Substitutions in a minibinder directed at a Salinicoccus glycosyltransferase

Target, a Salinicoccus glycosyltransferase or possibly one domain of it: MKIAIVTETFLPSTDGIVTRLTNAIDYFIREGHEVLVIAPDLGVYDYKGAKVVGIKPITFPFYRYRKWGFPSRKVYHELKKFQPDVVHAVNRCS

Starting minibinder, 84 residues: MLKKIIKESGLFKMGIEILEEKIKGDDYIYIRYKKNGIIYSLEVFYDEKKGIYYAYLMTENSLWYVPKKEKKFKKVLKLILMFQ

Predicted structure:
């Protein structure tokens, strides 16, 4: 399946959220899934075959999920192009 | 029937503690549950006009979003629930 991850933090940071995300990506790639990561642009564009698309830093407003919109037009366009089966959105804190 | 789809996902056999459950007819279900110390909110609804099921699985800092027709929806829902 096609899995899109939209995250406020990613490599080269090594915090607990990033470690959990890379472990998840490791699993999904090993199981034969296609993975797209949309994250702040810090010079990382690939992770073990998962494409990483860099964007400007964002705050991810999913506290009202029934009214959840995409945080930017760039994120929307990348998701529309990829056509994921599932979107996983991750923020740093509450 | 959404409750049948959620039962078939295996959710109720994953070692969860149900905290709250709301069912509205045949096209909406909401379950708040605890698994391994983490609280999840699962909302599932069916848009009969589009023939699409929607799932929102949320924790404090994450969301999984699944908008799919029945056959694929069941596969993806099971995947994300088992991954937690």
């Amino acid at each position: 399946m096609k899995i899109a991850i939209v995250t406020e933090t990613f490599l080269p940071s090594t915090d607990g959220i990033v470690t959990r995300l890379t472990n998840a990506i490791d699993y999904f790639i090993r199981e034969g899934h296609e993975v797209l990561v949309i994250a702040p642009d810090l010079g990382v564009y690939d992770y073990k075959g998962a494409k990483v698309v860099g964007i400007k830093p964002i705050t991810f407003p999913f506290y009202r999920y029934r009214k959840w919109g995409f945080p930017s037009r760039k994120v929307y366009h990348e998701l529309k192009k990829f056509q994921p089966d599932v979107v996983h959105a991750v923020n740093r804190c509450s | 029937m959404l409750k049948k789809i959620i039962k078939e996902s295996g959710l109720f056999k994953m070692g969860i503690e149900i905290l709250e459950e709301k069912i509205k007819g045949d096209d909406y279900i909401y379950i708040r549950y605890k698994k391994n110390g983490i609280i999840y909110s699962l909302e599932v609804f069916y848009d009969e006009k589009k023939g699409i099921y929607y799932a929102y699985l949320m924790t404090e800092n994450s969301l999984w979003y699944v908008p799919k027709k029945e056959k694929k929806f069941k596969k993806v829902l099971k995947l994300i629930l088992m991954f937690q």

In the starting model, binder strand 5 paired with the target strand spanning V86 to V90. Binder helix 2 lay against target M1, D85 and V86 and reached the target helix bearing A24, Y27 and F28. All structures and outcomes were computed, and none was tested experimentally. Each step was made from, and compared with, the best design so far, called the incumbent. Residues belong to the binder unless marked as the target's.

1. Y56F changed a strand 4 residue with no steady target contact, and V66A shortened a strand 5 valine resting on target V86. Predicted binding fell sharply. F56 met target R66, and A66 still touched target V86. Alanine may have filled that space too sparsely, although the two effects were not separated.

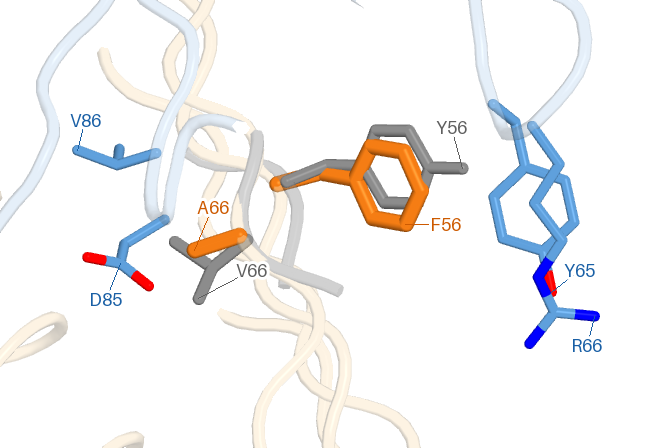
V66A and Y56F near target Y65, R66, D85 and V86, with old side chains gray, new ones orange and target residues blue. Only one of the repeated predictions is pictured each time, with dashes for its possible hydrogen bonds; the discussion ignores those that don't recur across predictions.

2. W64S and Y65W altered strand 5, where W64 lay against target F28, V86 and H88, and Y65 paired with target V87. Together they pushed modelled binding far downward. W65 added contacts with target W68 and F70, but S64 kept only a hydrogen bond to target H88. Losing the buried indole probably outweighed the gains.

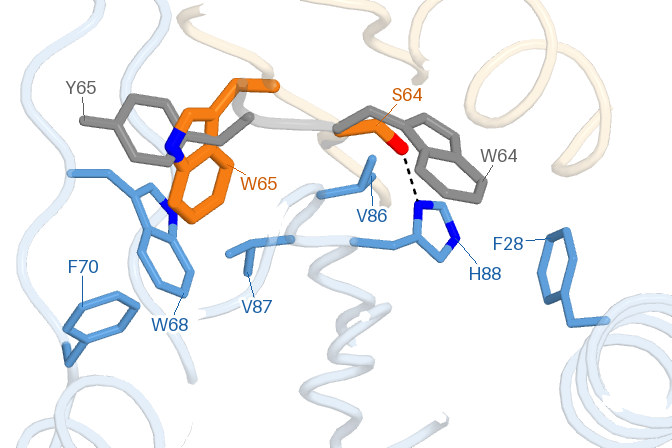
W64S and Y65W with target F28, W68, F70 and V86 to H88.

3. E43Y replaced the strand 3 salt-bridge partner of target R66, and Y65F removed the hydroxyl from the tyrosine against target V87. Expected affinity trailed the incumbent's by a wide margin. The variant could not be placed reliably, so no contacts explained the loss.

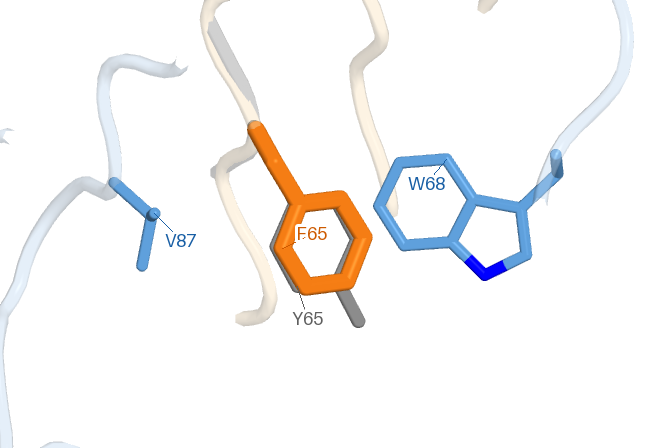
Y65F beside target W68 and V87.

4. S62E, W64M and K68R changed strand 5. S62 had grazed target F62 and H88 to V90, W64 had covered target F28, V86 and H88, and K68 had formed a salt bridge with target D85. Computationally, the variant bound far less favorably than the incumbent. Its pose was uncertain, with loss of the tryptophan one plausible cause.

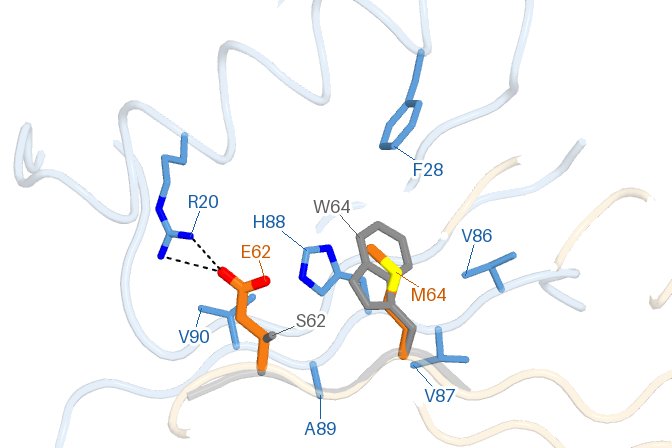
W64M and S62E near target R20, F28 and V86 to V90.

5. L63I altered a strand 5 residue touching target F62 and W68. In helix 2, K72F replaced a charged partner of target D85, and F83L a ring lying on target A24, Y27 and F28. Predicted binding dropped steeply. No dependable pose emerged, and the lost charge or ring may have contributed.

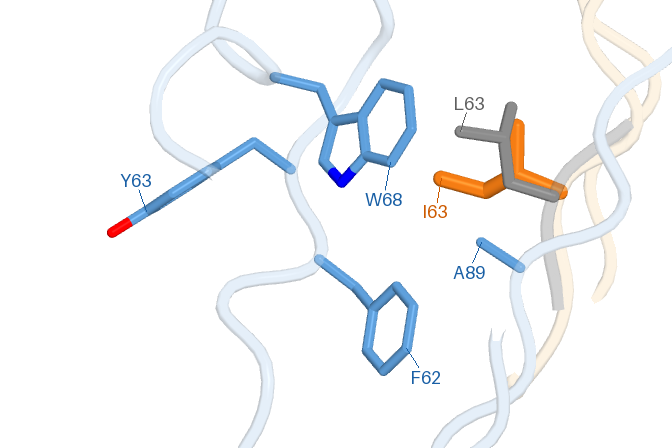
L63I among target F62, Y63, W68 and A89.

6. M58H replaced a strand 4 contact with target F62 and Y65, and V76D a helix 2 contact with target M1 and V86. The pair drove computed binding strongly downward. H58 had no steady partner, while D76 sat near target D85, suggesting charge repulsion as well as lost hydrophobic packing.

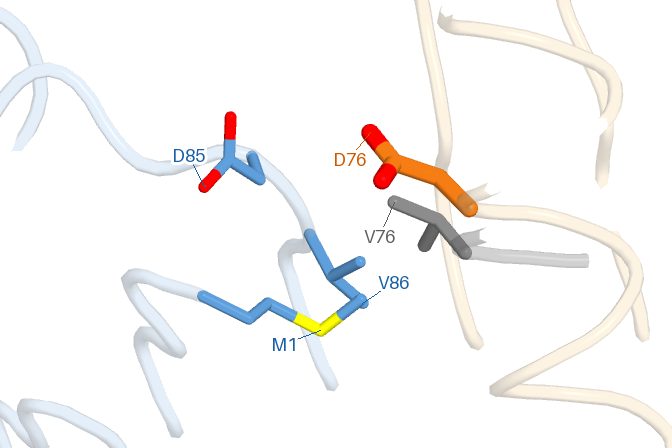
V76D with target M1, D85 and V86.

7. E43R reversed the charge paired with target R66, and E60Y changed a loop residue that brushed target F62 and S94. Predicted affinity roughly equalled that of the incumbent, which was retained. R43 lay near the like-charged target R66, and Y60 touched target C93. Either the salt bridge mattered little or the new contact offset its loss.

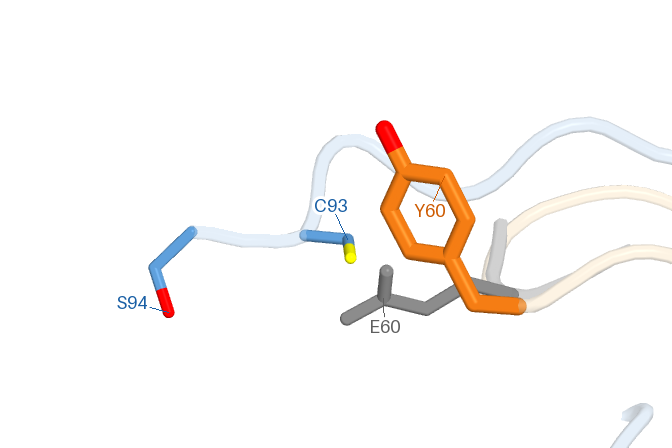
E60Y near target C93 and S94.

8. E43R, again opposite target R66, was joined by S62T, at a marginal contact with the target strand, and W64I, at the contact with target F28, V86 and H88. In the model, this binder compared very unfavorably with the incumbent. Its placement was unresolved. Since step 7 tolerated E43R, the strand 5 substitutions were the likelier cause.

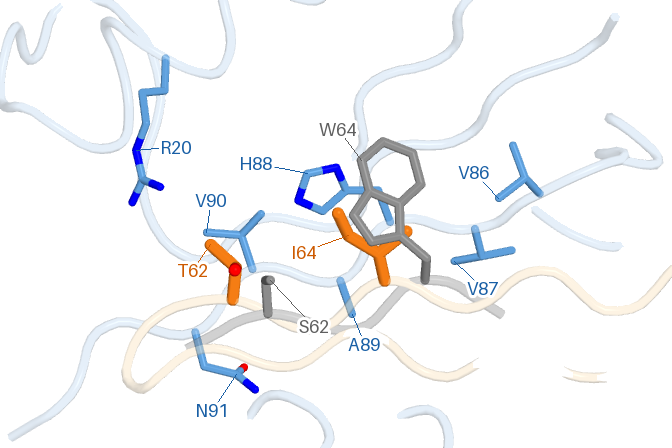
W64I and S62T with target R20 and V86 to N91.

9. E43P replaced the partner of target R66, M58L a contact with target F62 and Y65, and V76I a contact with target M1 and V86. Predicted binding declined greatly. There was no reliable pose to interpret, although proline, lacking a backbone NH, could have disturbed strand 3.

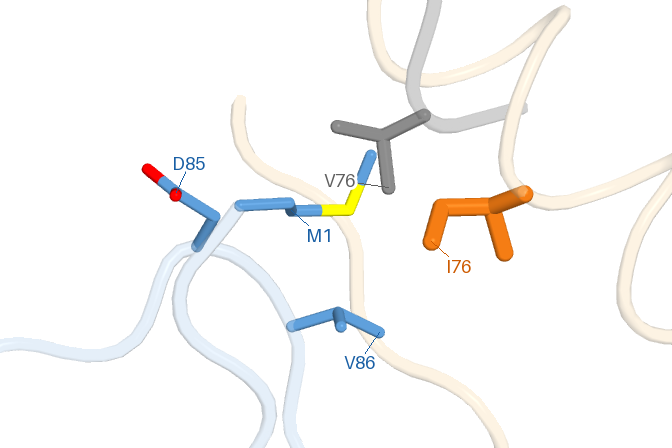
V76I beside target M1, D85 and V86.

10. M1N changed the binder's first residue, which had no steady target contact, and Y30L a strand 2 residue that skimmed target Y65. They left computed binding about level, and neither was kept. Neither new residue engaged the target steadily, consistent with peripheral positions.

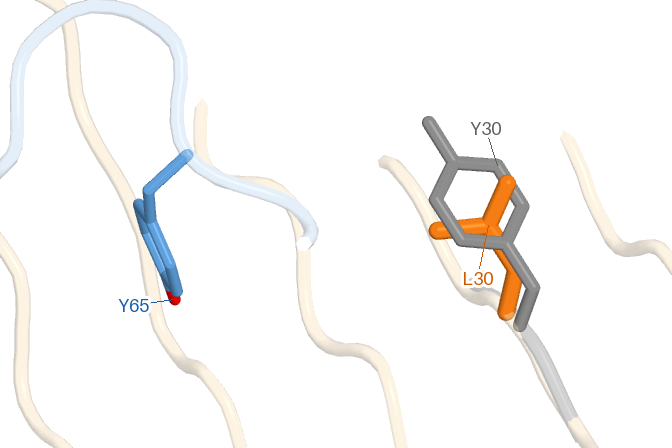
Y30L and target Y65.

11. E60Q neutralized the loop residue grazing target F62 and S94, and V66I enlarged the side chain on target V86. Predicted affinity exceeded the incumbent's, and both were carried forward. Q60 made no steady contact, while I66 stayed on target V86, joined by I80. Fuller packing by I66 or removal of the charge may have helped. The I80 contact had also appeared in poorer variants.

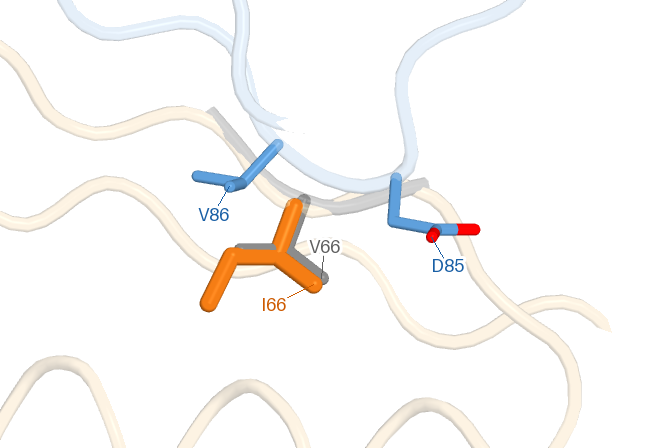
V66I with target D85 and V86.

12. M58Y replaced a methionine now only brushing target F62 and Y63, and Y65H the ring resting on target V87. Computationally, the variant bound much less favorably than the new incumbent. Y58 reached target R64 and Y65. H65 kept the backbone hydrogen bond to target V87 but lost the packing, perhaps because a smaller, more polar ring suited valine poorly.

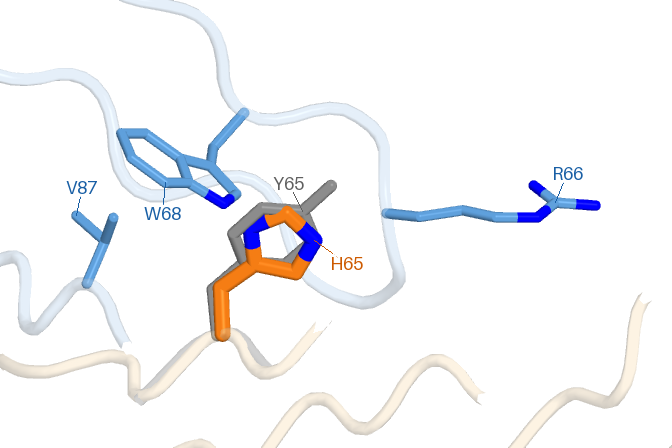
Y65H near target R66, W68 and V87.

13. Y56V replaced a tyrosine that now lay on target Y65 and R66 and hydrogen-bonded to the latter's backbone. F83Y added a hydroxyl to the ring on target A24, Y27 and F28. Modelled binding fell markedly. V56 scarcely reached target R66, and Y83 lost target Y27. Either loss could have been responsible.

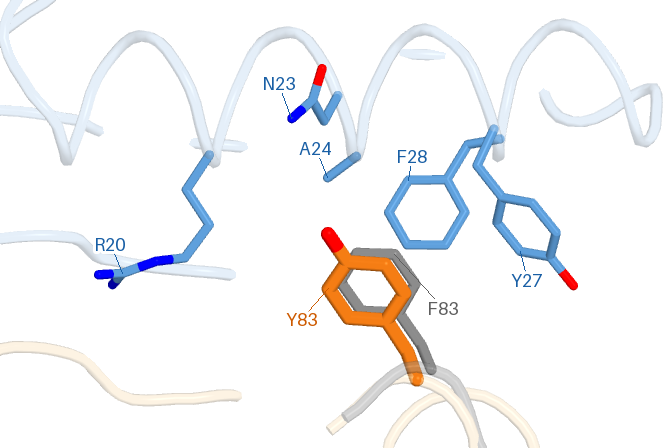
F83Y with target R20, N23, A24, Y27 and F28.

14. Y30L, at a position without steady contact, accompanied K68N, at a salt bridge to target D85, and F83L, on the target helix. These moved predicted binding downward. N68 hydrogen-bonded to the backbone of target D85 instead, and L83 lost target A24. As step 10 tolerated Y30L, the lost charge or ring probably mattered more.

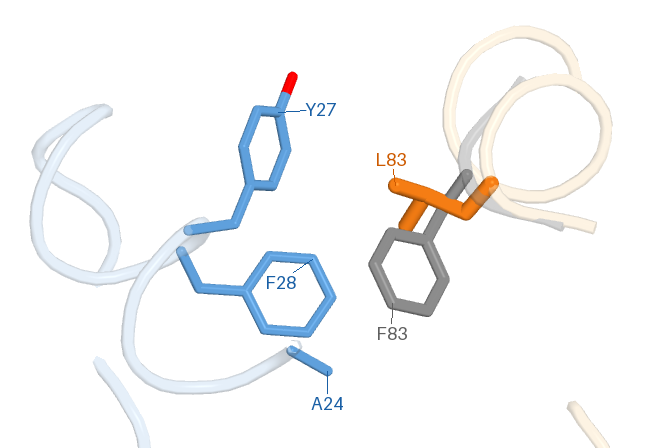
F83L beside target A24, Y27 and F28.

15. E43K changed a residue that no longer had a steady partner. L63V shortened a residue touching target W68, and K72R exchanged the base paired with target D85. Expected affinity surpassed the incumbent's, and all three were carried forward. K43 remained unengaged, and R72 kept the salt bridge. V63 retained its backbone hydrogen bonds and settled against target A89, while S62 met target V90. Valine's preference for strands may have improved the pairing, but its effect was not isolated.

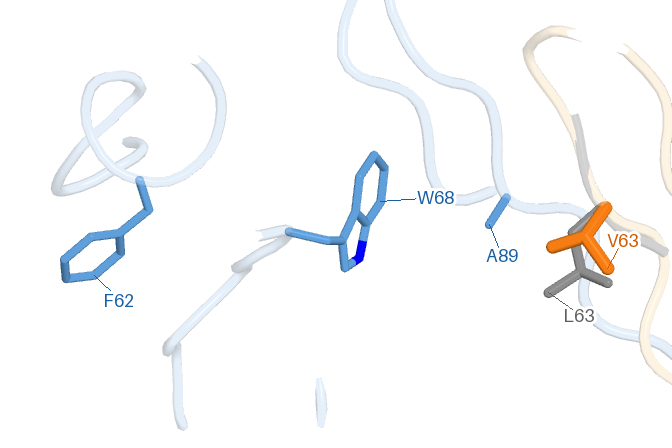
L63V with target F62, W68 and A89.

16. I66E and L79K put charges at hydrophobic contacts, the first with target V86 and the second with target M1 and H33. R72H replaced a salt-bridge partner of target D85. The variant was computed to bind far less favorably than the incumbent. No trustworthy pose resulted, plausibly because burying charges is costly and histidine is mostly neutral.

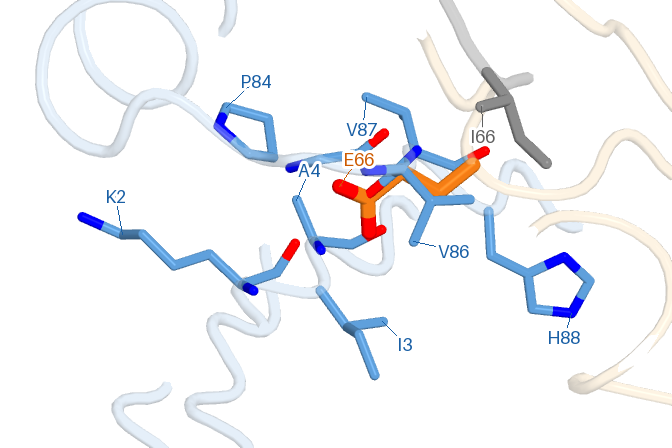
I66E, overlaid on the earlier design's pose, near target K2 to A4 and P84 to H88.

17. N61H altered a loop residue hydrogen-bonded to target N91 and touching target C93. I66M changed the contact with target V86, and L79I that with target M1 and H33. Predicted binding dropped sharply. H61 kept only its backbone pairing, M66 stayed on target V86, I79 lost target H33, and W64 lost its hydrogen bond to target H88. These losses may have added up.

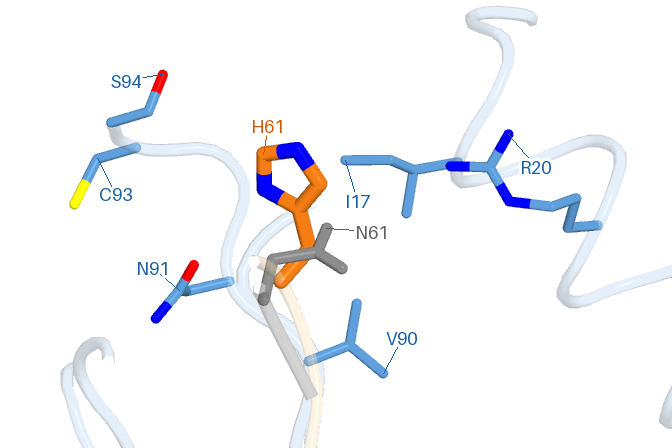
N61H near target I17, R20, N91 and C93.

18. P67T changed a strand 5 proline grazing target D85, and I80K a helix 2 residue lying on target V86. They sent modelled binding far downward. The complex could not be positioned with confidence. Lysine probably suited the nonpolar patch poorly, although the proline may also have mattered.

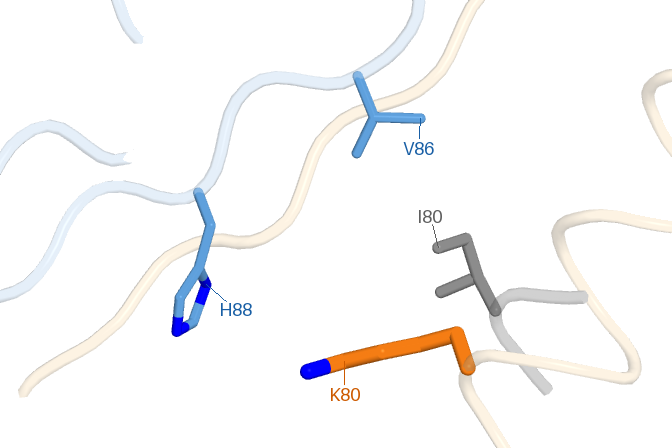
I80K with target V86 and H88.

The best design overall came from step 15 and carried E43K, E60Q, L63V, V66I and K72R. It was predicted to bind better than the start, with a confidently modelled interface.

Final sequence: MLKKIIKESGLFKMGIEILEEKIKGDDYIYIRYKKNGIIYSLKVFYDEKKGIYYAYLMTQNSVWYIPKKEKRFKKVLKLILMFQ

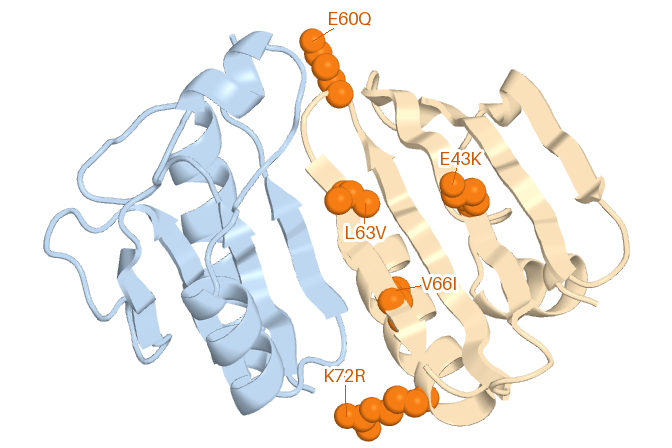
The final complex, with the target pale blue, the binder pale orange and side chains differing from the start as orange spheres.

The predictions favored a binder whose residues 61, 63 and 65 paired through their backbones with target N91, A89 and V87. Along this segment they favored asparagine at 61, a compact valine at 63, tryptophan at 64 against target F28, V86 and H88, tyrosine at 65 and isoleucine at 66. Positive side chains at 68 and 72 met target D85. Aliphatic residues at 76, 79 and 80 together covered target M1, H33 and V86, and phenylalanine at 83 spanned the target helix. Positions 1, 30, 43 and 60 appeared more tolerant. The predictions argued against charges at 66, 76, 79 or 80, replacement of Y56, W64, Y65 or F83, and loss of positive charge near target D85. Because every step combined substitutions, these preferences for individual positions remained inferences.